User: Which surface of mialostatin, from the tick Ixodes ricinus, does this antibody Fv cover?

Target: GSASRSKRALVGGWKTQDPTNPKFENLAHYAVSTQVEGREYYDTVLELLEVQTQIVAGVNYKLKFTTTQSTCKIETGVEYSKELCQPKTNKVEAVCTSIIYTVPWQNIKRVLSYHCDAPNDV

Starting Fv: VH: QVQLVQSGAEVKKPGASVKVSCKASGYIFTPNSVHWVRQAPGQGLEWMGRIKPFNGKTKYAPRLQDRVTMTRDTSTSTVYMELSSLRSEDTAVYYCARKADPDTMYWGQGTTVTVSS VL: DVVMTQSPLSLPVTLGQPASISCKSSQSLLFVNGISLLNWFQQRPGQSPRRLIYWATKRASGVPDRFSGSGSGTDFTLKISRVEAEDVGVYYCMQELYLPYTFGQGTRLEIK

Predicted complex (target, then binder):
């Protein structure tokens, strides 16, 4: 389209971020908190491995992290939080990748994808 | 900020049903439950139940489980509470509530339901 | 159901003076990680409840620091260090460890 009519939001490539920044760990905990189907207990995050960001009409976060079963049974009165839902063990049970779409000025935060693989024997 | 906006006041006859809505302006579906709490005139607070909006799963207070139904419409970010076989003791203000961050909780403005013959 | 018992049920207070409200639960509210799952709510006349304290001791966002919570397990206290006119209302404790969630009877705080 023409430049004036089709001026789209600039979509950048994925940029690698420092996974030790606590805000990204909080996003990983948000992702696990949405995953209840087929589970008796919430999973929780053991280690955030990789973070990438992409500018869209908002910000996409692509997170790679390890998970394990938490102490929080989904059907109880306890709601997920990283402070309450501690790991049952330190054993990595899955390596998960999730994309979270955010628009901070509109309070939008939505998990677009969430996929987990069994940890590899390396 | 996200606020919860409830439907307006209702007057019902005994034996009827009432359906109250709770919509979040700017709401993003989360795993956190939306709870319903009621308060009869001059009385304390009573938890009625909860629904998890993104999958529709519910838990109800045992005293109400035979008469209460909670549902959601994900396309409009709205949850509903329906109470059937109304009695005069169901006269109350009905609130929806949910937690956002650990330190942040939202409440709807309340919906007055009056059951009278 | 977990029974929550508040005392006093009526609490007249002089402006500027401290106030203290007790809440006792029939079962321990201590979760496995050492946090007690007890909330305090304030309900001003004609308004929706507002959470003041969560996890027994943590102040919710936007709550003035004159409000504090203490206690663990079964015995909990809400304190207001200096009561202001805007603090008039009913205060409820509520446990959130076991379903159904249960509230105390409420404590009516009044300015005398």
């Amino acid at each position: 389209g023409s430049a004036s009519r089709s001026k789209r939001a600039l979509v950048g490539g994925w940029k690698t971020q420092d996974p030790t920044n606590p805000k990204f760990e909080n996003l990983a905990h948000y992702a696990v908190s949405t995953q209840v189907e087929g589970r008796e207990y919430y999973d929780t995050v053991l280690e955030l491995l990789e973070v990438q960001t992409q500018i869209v009409a908002g910000v996409n976060y692509k997170l790679k992290f390890t998970t394990t079963q938490s102490t929080c049974k989904i059907e109880t009165g306890v709601e997920y939080s990283k402070e309450l839902c501690q790991p049952k063990t330190n054993k990595v049970e899955a390596v998960c990748t999730s994309i979270i779409y955010t628009v901070p000025w509109q309070n939008i935060k939505r998990v677009l994808s969430y996929h987990c693989d069994a940890p590899n024997d390396v | 900020q996200v606020q919860l906006v409830q439907s307006g006041a209702e007057v019902k006859k005994p034996g009827a049903s009432v359906k109250v809505s709770c919509k979040a302006s700017g709401y993003i579906f989360t795993p956190n439950s939306v709870h319903w709490v009621r308060q009869a005139p001059g009385q304390g607070l009573e938890w009625m139940g909860r629904i998890k909006p993104f999958n529709g799963k519910t838990k109800y207070a045992p005293r109400l489980q035979d008469r209460v139904t909670m549902t959601r419409d994900t396309s409009t970010s709205t949850v509903y509470m329906e109470l059937s076989s109304l009695r005069s003791e169901d006269t109350a203000v009905y609130y929806c509530a949910r937690k956002a961050d650990p330190d942040t909780m939202y409440w709807g403005q309340g919906t007055t339901v009056t059951v009278s013959s | 159901d977990v029974v929550m018992t508040q005392s006093p049920l009526s609490l007249p207070v002089t402006l500027g003076q401290p106030a203290s409200i007790s809440c006792k639960s029939s079962q321990s509210l201590l979760f496995v990680n050492g946090i007690s799952l007890l909330n305090w709510f304030q309900q001003r006349p004609g308004q929706s409840p507002r959470r003041l304290i969560y996890w027994a001791t943590k102040r919710a966002s936007g709550v003035p620091d004159r409000f504090s919570g203490s206690g663990s397990g079964t015995d909990f206290t809400l304190k207001i260090s200096r009561v202001e006119a805007e603090d008039v209302g009913v205060y409820y404790c509520m446990q959130e460890l076991y379903l159904p969630y249960t509230f105390g009877q409420g404590t009516r705080l009044e300015i005398k």

Model: It covers part of a helix, around target Tyr30 and Thr34, and a loop from Thr71 to Leu84 that is rich in glutamates. Numbering is sequential along each chain. All structures and outcomes here are computed, not measured, and may be mistaken.

User: What's the binding outcome of the first step, VH I28G + VL W55H?

Model: A large predicted reduction. VH Ile28 in CDR-H1 has no stable contact, while VL Trp55 in CDR-L2 rests against target Glu83 and Leu84. The variant cannot be placed reliably. A smaller ring may lose packing and glycine may loosen the loop, but neither replacement is tested alone.

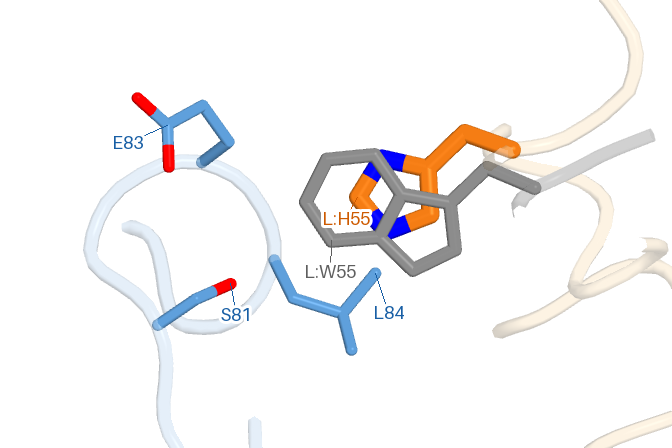
VL W55H near target Ser81, Glu83 and Leu84, with the old side chain gray, the new one orange and target residues blue. These views use one predicted model apiece and draw its polar contacts as dashes; some don't hold up in repeat predictions, and the text doesn't count them.

User: Would ordering VL I35L give me a better binder than I have now?

Model: No, it is predicted to be far worse. VL Ile35 in CDR-L1 lies against target Leu84. Leucine is similarly hydrophobic but branches differently, so shape may matter, though no dependable pose confirms this.

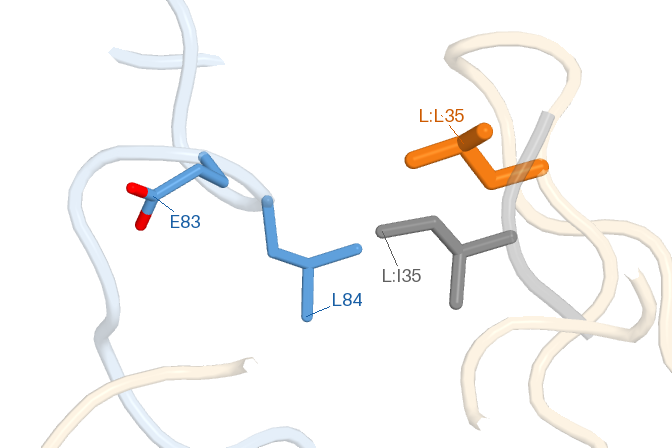
VL I35L with target Glu83 and Leu84.

User: Rate VL V32Y: helps, hurts, or neutral?

Model: It hurts predicted binding badly. VL Val32 in CDR-L1 touches target Thr71. With the much larger tyrosine, the binding arrangement is uncertain, so contacts cannot explain the loss.

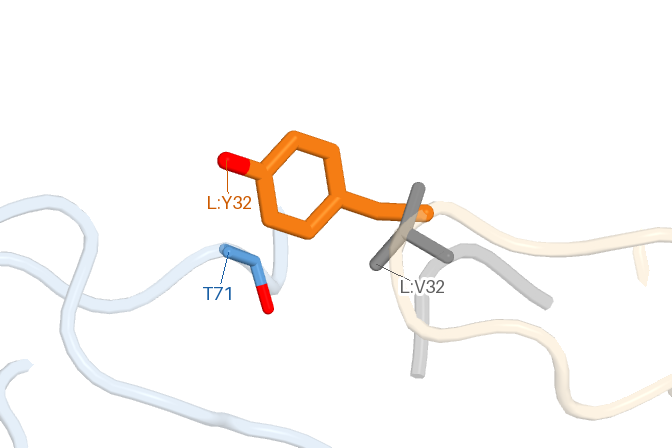
VL V32Y with target Thr71.

User: What's the outcome of VH S33A + VH N55D + VL Y101L?

Model: No meaningful shift is predicted. In CDR-H1, VH Ala33 keeps the backbone hydrogen bond to target Glu79 but lacks serine's hydroxyl bond. In CDR-L3, VL Leu101 gives up tyrosine's hydrogen bond to the target Gly77 backbone. Meanwhile, VH Asp55 in CDR-H2 sits closer to target Val36, and CDR-H1 gains packing around target Asn107. Gains may offset losses, and the start remains the running best.

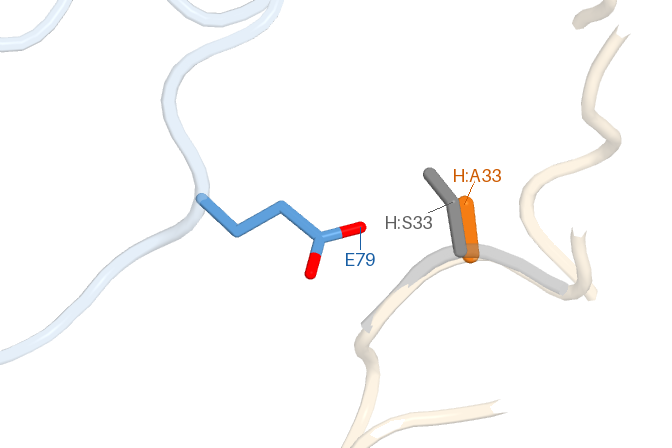
VH S33A with target Glu79.

User: Would VL E96D give me a better binder?

Model: Yes, a better one by prediction, and it becomes the running best. This CDR-L3 residue only grazes target Gly77 and Val78 at either length. Elsewhere, VH Arg50 gains a salt bridge to target Glu79 and VH Lys59 meets target Glu75, while VH Ser33 loses its backbone bond. The shorter acid probably acts indirectly.

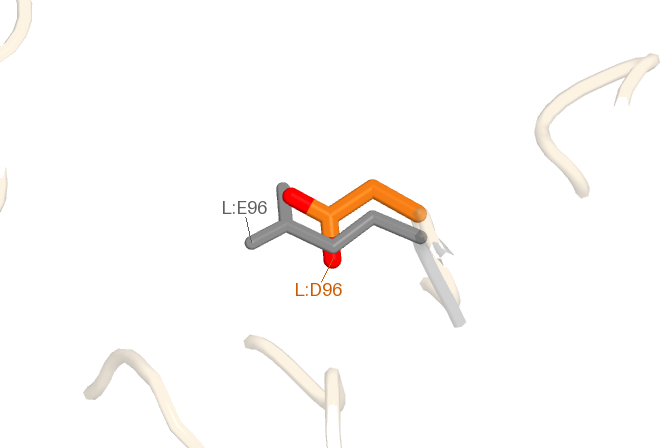
VL E96D, with no target residue near enough to draw.

User: How would you rate VH S33Y + VL F31H?

Model: It helps predicted binding, and both replacements carry forward. VH Tyr33 trades a hydrogen bond to target Glu79 for packing against it. In CDR-L1, VL Phe31 touches target Cys72, Val78 and Leu84. Histidine keeps the Leu84 contact, and its polar ring meets target Thr71 and hydrogen bonds to its backbone. VH Lys99 also settles against Glu79, although the VH Arg50 bridge goes. Either replacement could account for the gain.

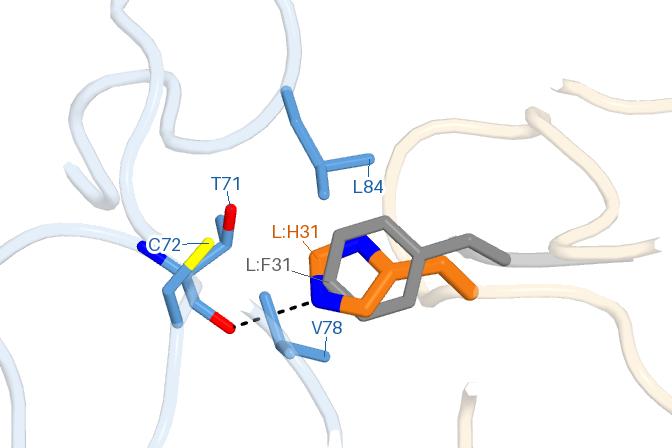
VL F31H with target Thr71, Cys72, Val78 and Leu84.

User: What does VL D96H do to binding?

Model: The prediction is a reduction. Histidine, like aspartate, hardly reaches target Gly77 and Val78, but VH Lys99 loses its packing and salt bridge with target Glu79. The acid may help position that lysine, so VL Asp96 could matter through its neighbours.

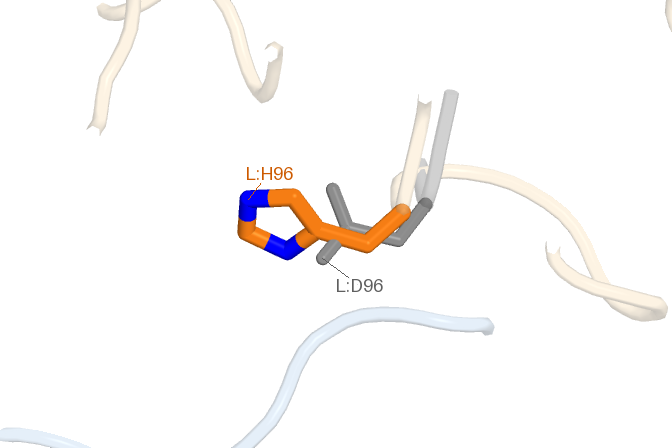
VL D96H, with no target residue within drawing distance.

User: Would ordering VH K99Y + VL W55M + VL Y101Q improve on the running best?

Model: No, a worse binder is expected. VH Tyr99 in CDR-H3 still touches target Glu79 but cannot form lysine's salt bridge. VL Met55 keeps the contact with target Glu83 and adds Leu84, while VL Gln101 loses the bond to target Gly77. The missing charge is a plausible cause, though this step does not isolate it.

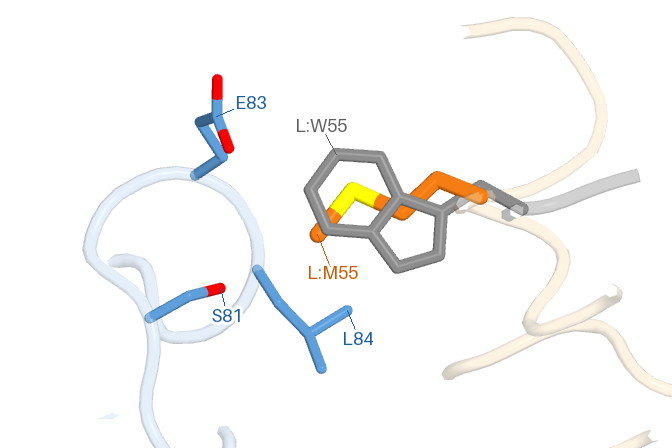
VL W55M with target Ser81, Glu83 and Leu84.

User: Rate VH T30N + VH K52R: helps, hurts, or neutral?

Model: It helps in the model, giving a new running best. VH Asn30 in CDR-H1 leans on target Tyr30, which threonine only skims by now. In CDR-H2, VH Lys52 bonds to the target Ser33 backbone, whereas arginine bonds to target Tyr42 and pairs with target Glu75, taking that bridge over from VH Lys59. Arginine's broad charged group suits several partners at once, but the credit belongs to the pair.

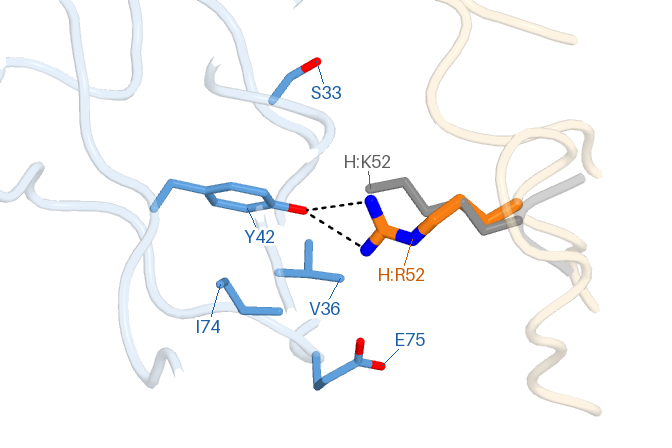
VH K52R with target Ser33, Val36, Tyr42, Ile74 and Glu75.

User: What's the binding outcome of VH F29D + VH N30T + VH N32P?

Model: Essentially no computed change, so the running best stays. Within CDR-H1, VH Asp29 forms a salt bridge with target Lys109, which phenylalanine scarcely reaches. VH Thr30 leaves target Tyr30 to bond with the Lys109 backbone, and VH Pro32 remains peripheral. VH Arg50 loses its bond to target Thr76, so the new contacts may merely compensate for old ones.

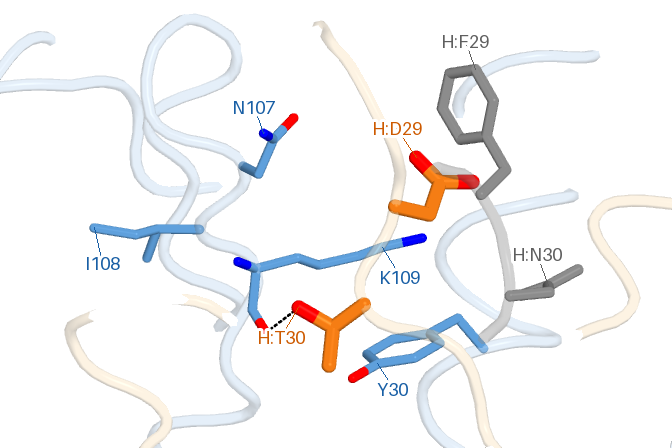
VH N30T + VH F29D, with the old binder laid onto the new pose, beside target Tyr30, Asn107, Ile108 and Lys109.

User: Would VH R52M + VL V32H give me a better binder?

Model: No, predicted binding is far worse. VH Met52 has no lasting contact, forfeiting arginine's links to target Tyr42 and Glu75. VL His32 keeps valine's contact with target Thr71 and adds a hydrogen bond to its backbone. Removing a positive charge beside the acidic loop seems the likelier cause, although histidine could contribute.

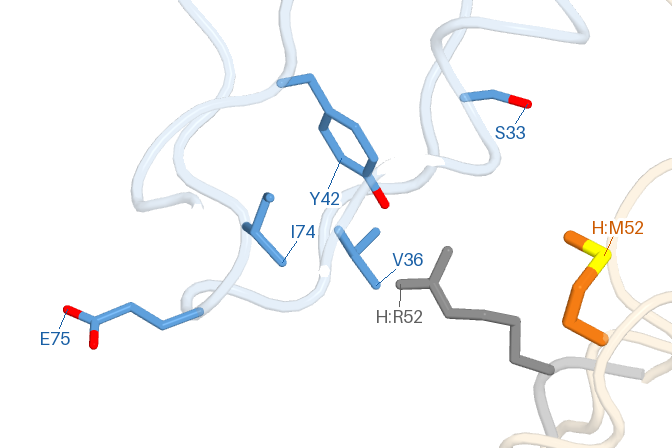
VH R52M with target Ser33, Val36, Tyr42, Ile74 and Glu75.

User: How does VH P31V + VH F54L + VL Y101L rate?

Model: It helps modelled binding, and all three enter the running best. In CDR-H1, VH Pro31 touches target Tyr30, whereas valine meets target Thr34. VH Leu54 in CDR-H2 preserves phenylalanine's contact with that threonine, and VH Ile28 gains packing against target Lys109. VL Leu101 again drops the bond to target Gly77, which therefore looks dispensable. Aliphatic side chains may fit this helix well, but their separate effects are unknown.

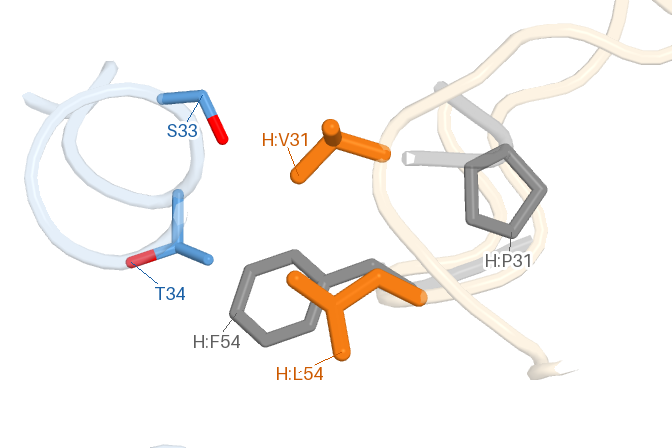
VH P31V + VH F54L, with the old binder laid onto the new pose, beside target Ser33 and Thr34.

User: What's the outcome of VH P102S?

Model: No meaningful shift in predicted binding, so proline stays. VH Pro102 in CDR-H3 brushes target Ser81 and Glu83. Serine hydrogen bonds to Ser81, but VH Lys57 loses its bridge to target Glu75 and VH Lys99 its packing against target Glu79, perhaps cancelling the benefit.

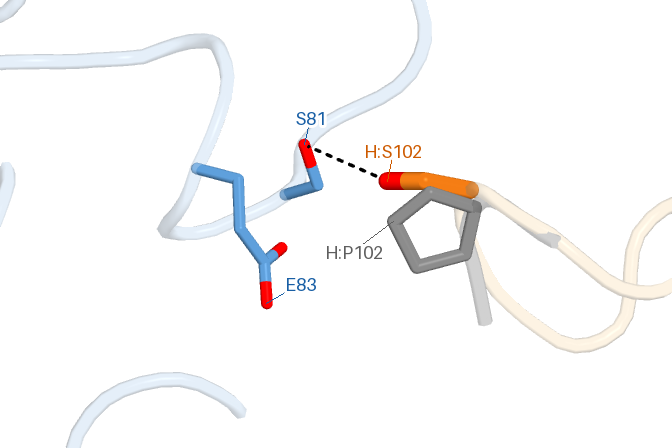
VH P102S with target Ser81 and Glu83.

User: Would ordering VH N32R + VL V32Y give me a better binder?

Model: No, an equivalent one is expected, and neither is kept. VH Asn32 grazes target Glu79, while arginine bonds to the target Tyr80 backbone. VL Tyr32 retains the contact with target Thr71 and reaches Lys88, but VH Ile28 lets go of target Asn107 and Lys109. This tyrosine fares very poorly in the starting design, so its effect seems to depend on its surroundings.

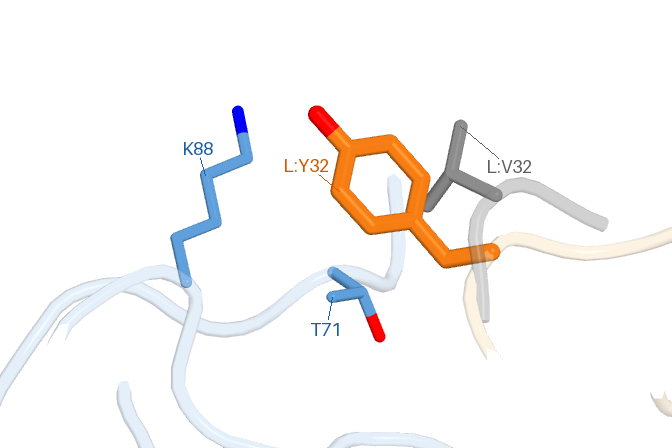
VL V32Y with target Thr71 and Lys88.

User: Rate VH N32K + VH Y33K + VL V32Q: helps, hurts, or neutral?

Model: It hurts severely in the prediction. VH Lys32 bonds to the target Tyr80 backbone. VH Lys33 keeps tyrosine's packing against target Glu79 and adds hydrogen bonds to Thr76, Val78 and Glu79, while VL Gln32 stays on target Thr71. However, VH His35 loses its bond to Glu79, and VH Asn30 and Val31 lose their helix contacts. The added charges may draw CDR-H1 out of a better arrangement.

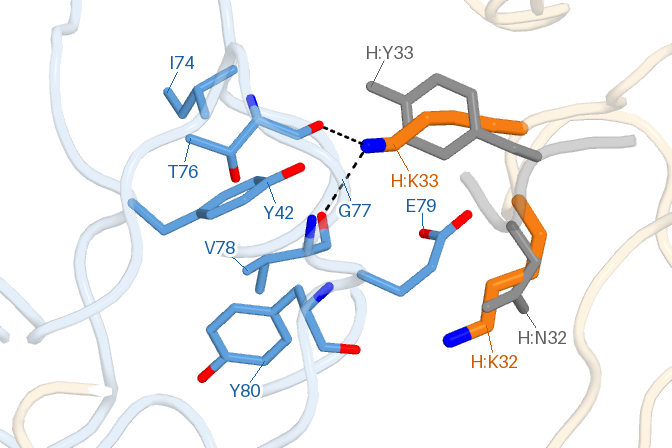
VH Y33K + VH N32K with target Tyr42, Ile74 and Thr76 through Tyr80.

User: Which design comes out best overall?

Model: The one carrying VH T30N + P31V + S33Y + K52R + F54L and VL F31H + E96D + Y101L. It is predicted to bind far better than the start, with a confidently modelled interface.

Final Fv: VH: QVQLVQSGAEVKKPGASVKVSCKASGYIFNVNYVHWVRQAPGQGLEWMGRIRPLNGKTKYAPRLQDRVTMTRDTSTSTVYMELSSLRSEDTAVYYCARKADPDTMYWGQGTTVTVSS VL: DVVMTQSPLSLPVTLGQPASISCKSSQSLLHVNGISLLNWFQQRPGQSPRRLIYWATKRASGVPDRFSGSGSGTDFTLKISRVEAEDVGVYYCMQDLYLPLTFGQGTRLEIK

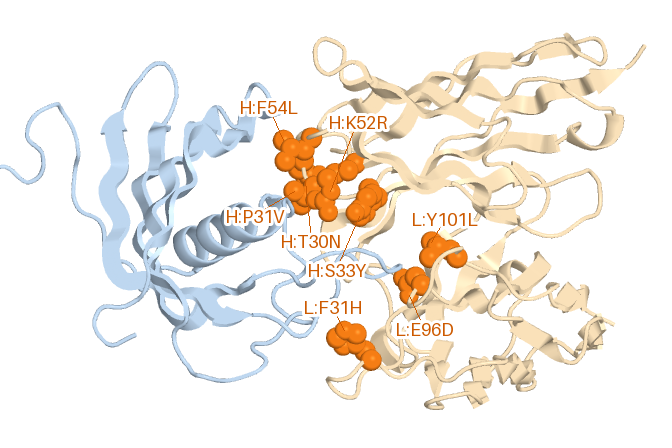
The whole final complex, with the target pale blue, the binder pale orange and side chains that differ from the start as orange spheres.

User: What does this target want from a binder?

Model: The predictions favor well-placed positive charges and hydrogen bond donors around the acidic loop. Target Glu79 takes a salt bridge from VH Lys99, a hydrogen bond from VH His35 and packing from VH Tyr33. VH Lys57 pairs with target Glu75, while VH Arg50 and Arg52 bond to target Thr76 and Tyr42, respectively. The CDR-L3 backbone holds target Gly77 and Val78, with a short acid preferred at VL position 96.

They also favor packing on either side. VL His31, Ile35, Leu37 and Trp55 surround target Leu84. On the helix, aliphatic VH Val31 and Leu54 meet target Thr34, and VH Asn30 meets target Tyr30. VH Ile28 extends the interface to target Asn107 and Lys109.

The predictions argue against leucine at VL position 35 and histidine at VL position 96. Less certainly, since those replacements come in groups, they discourage removing the charge at VH positions 52 or 99, shrinking VL Trp55, or crowding lysines into CDR-H1. An extra hydrogen bond or salt bridge does not ensure better predicted binding when existing contacts give way.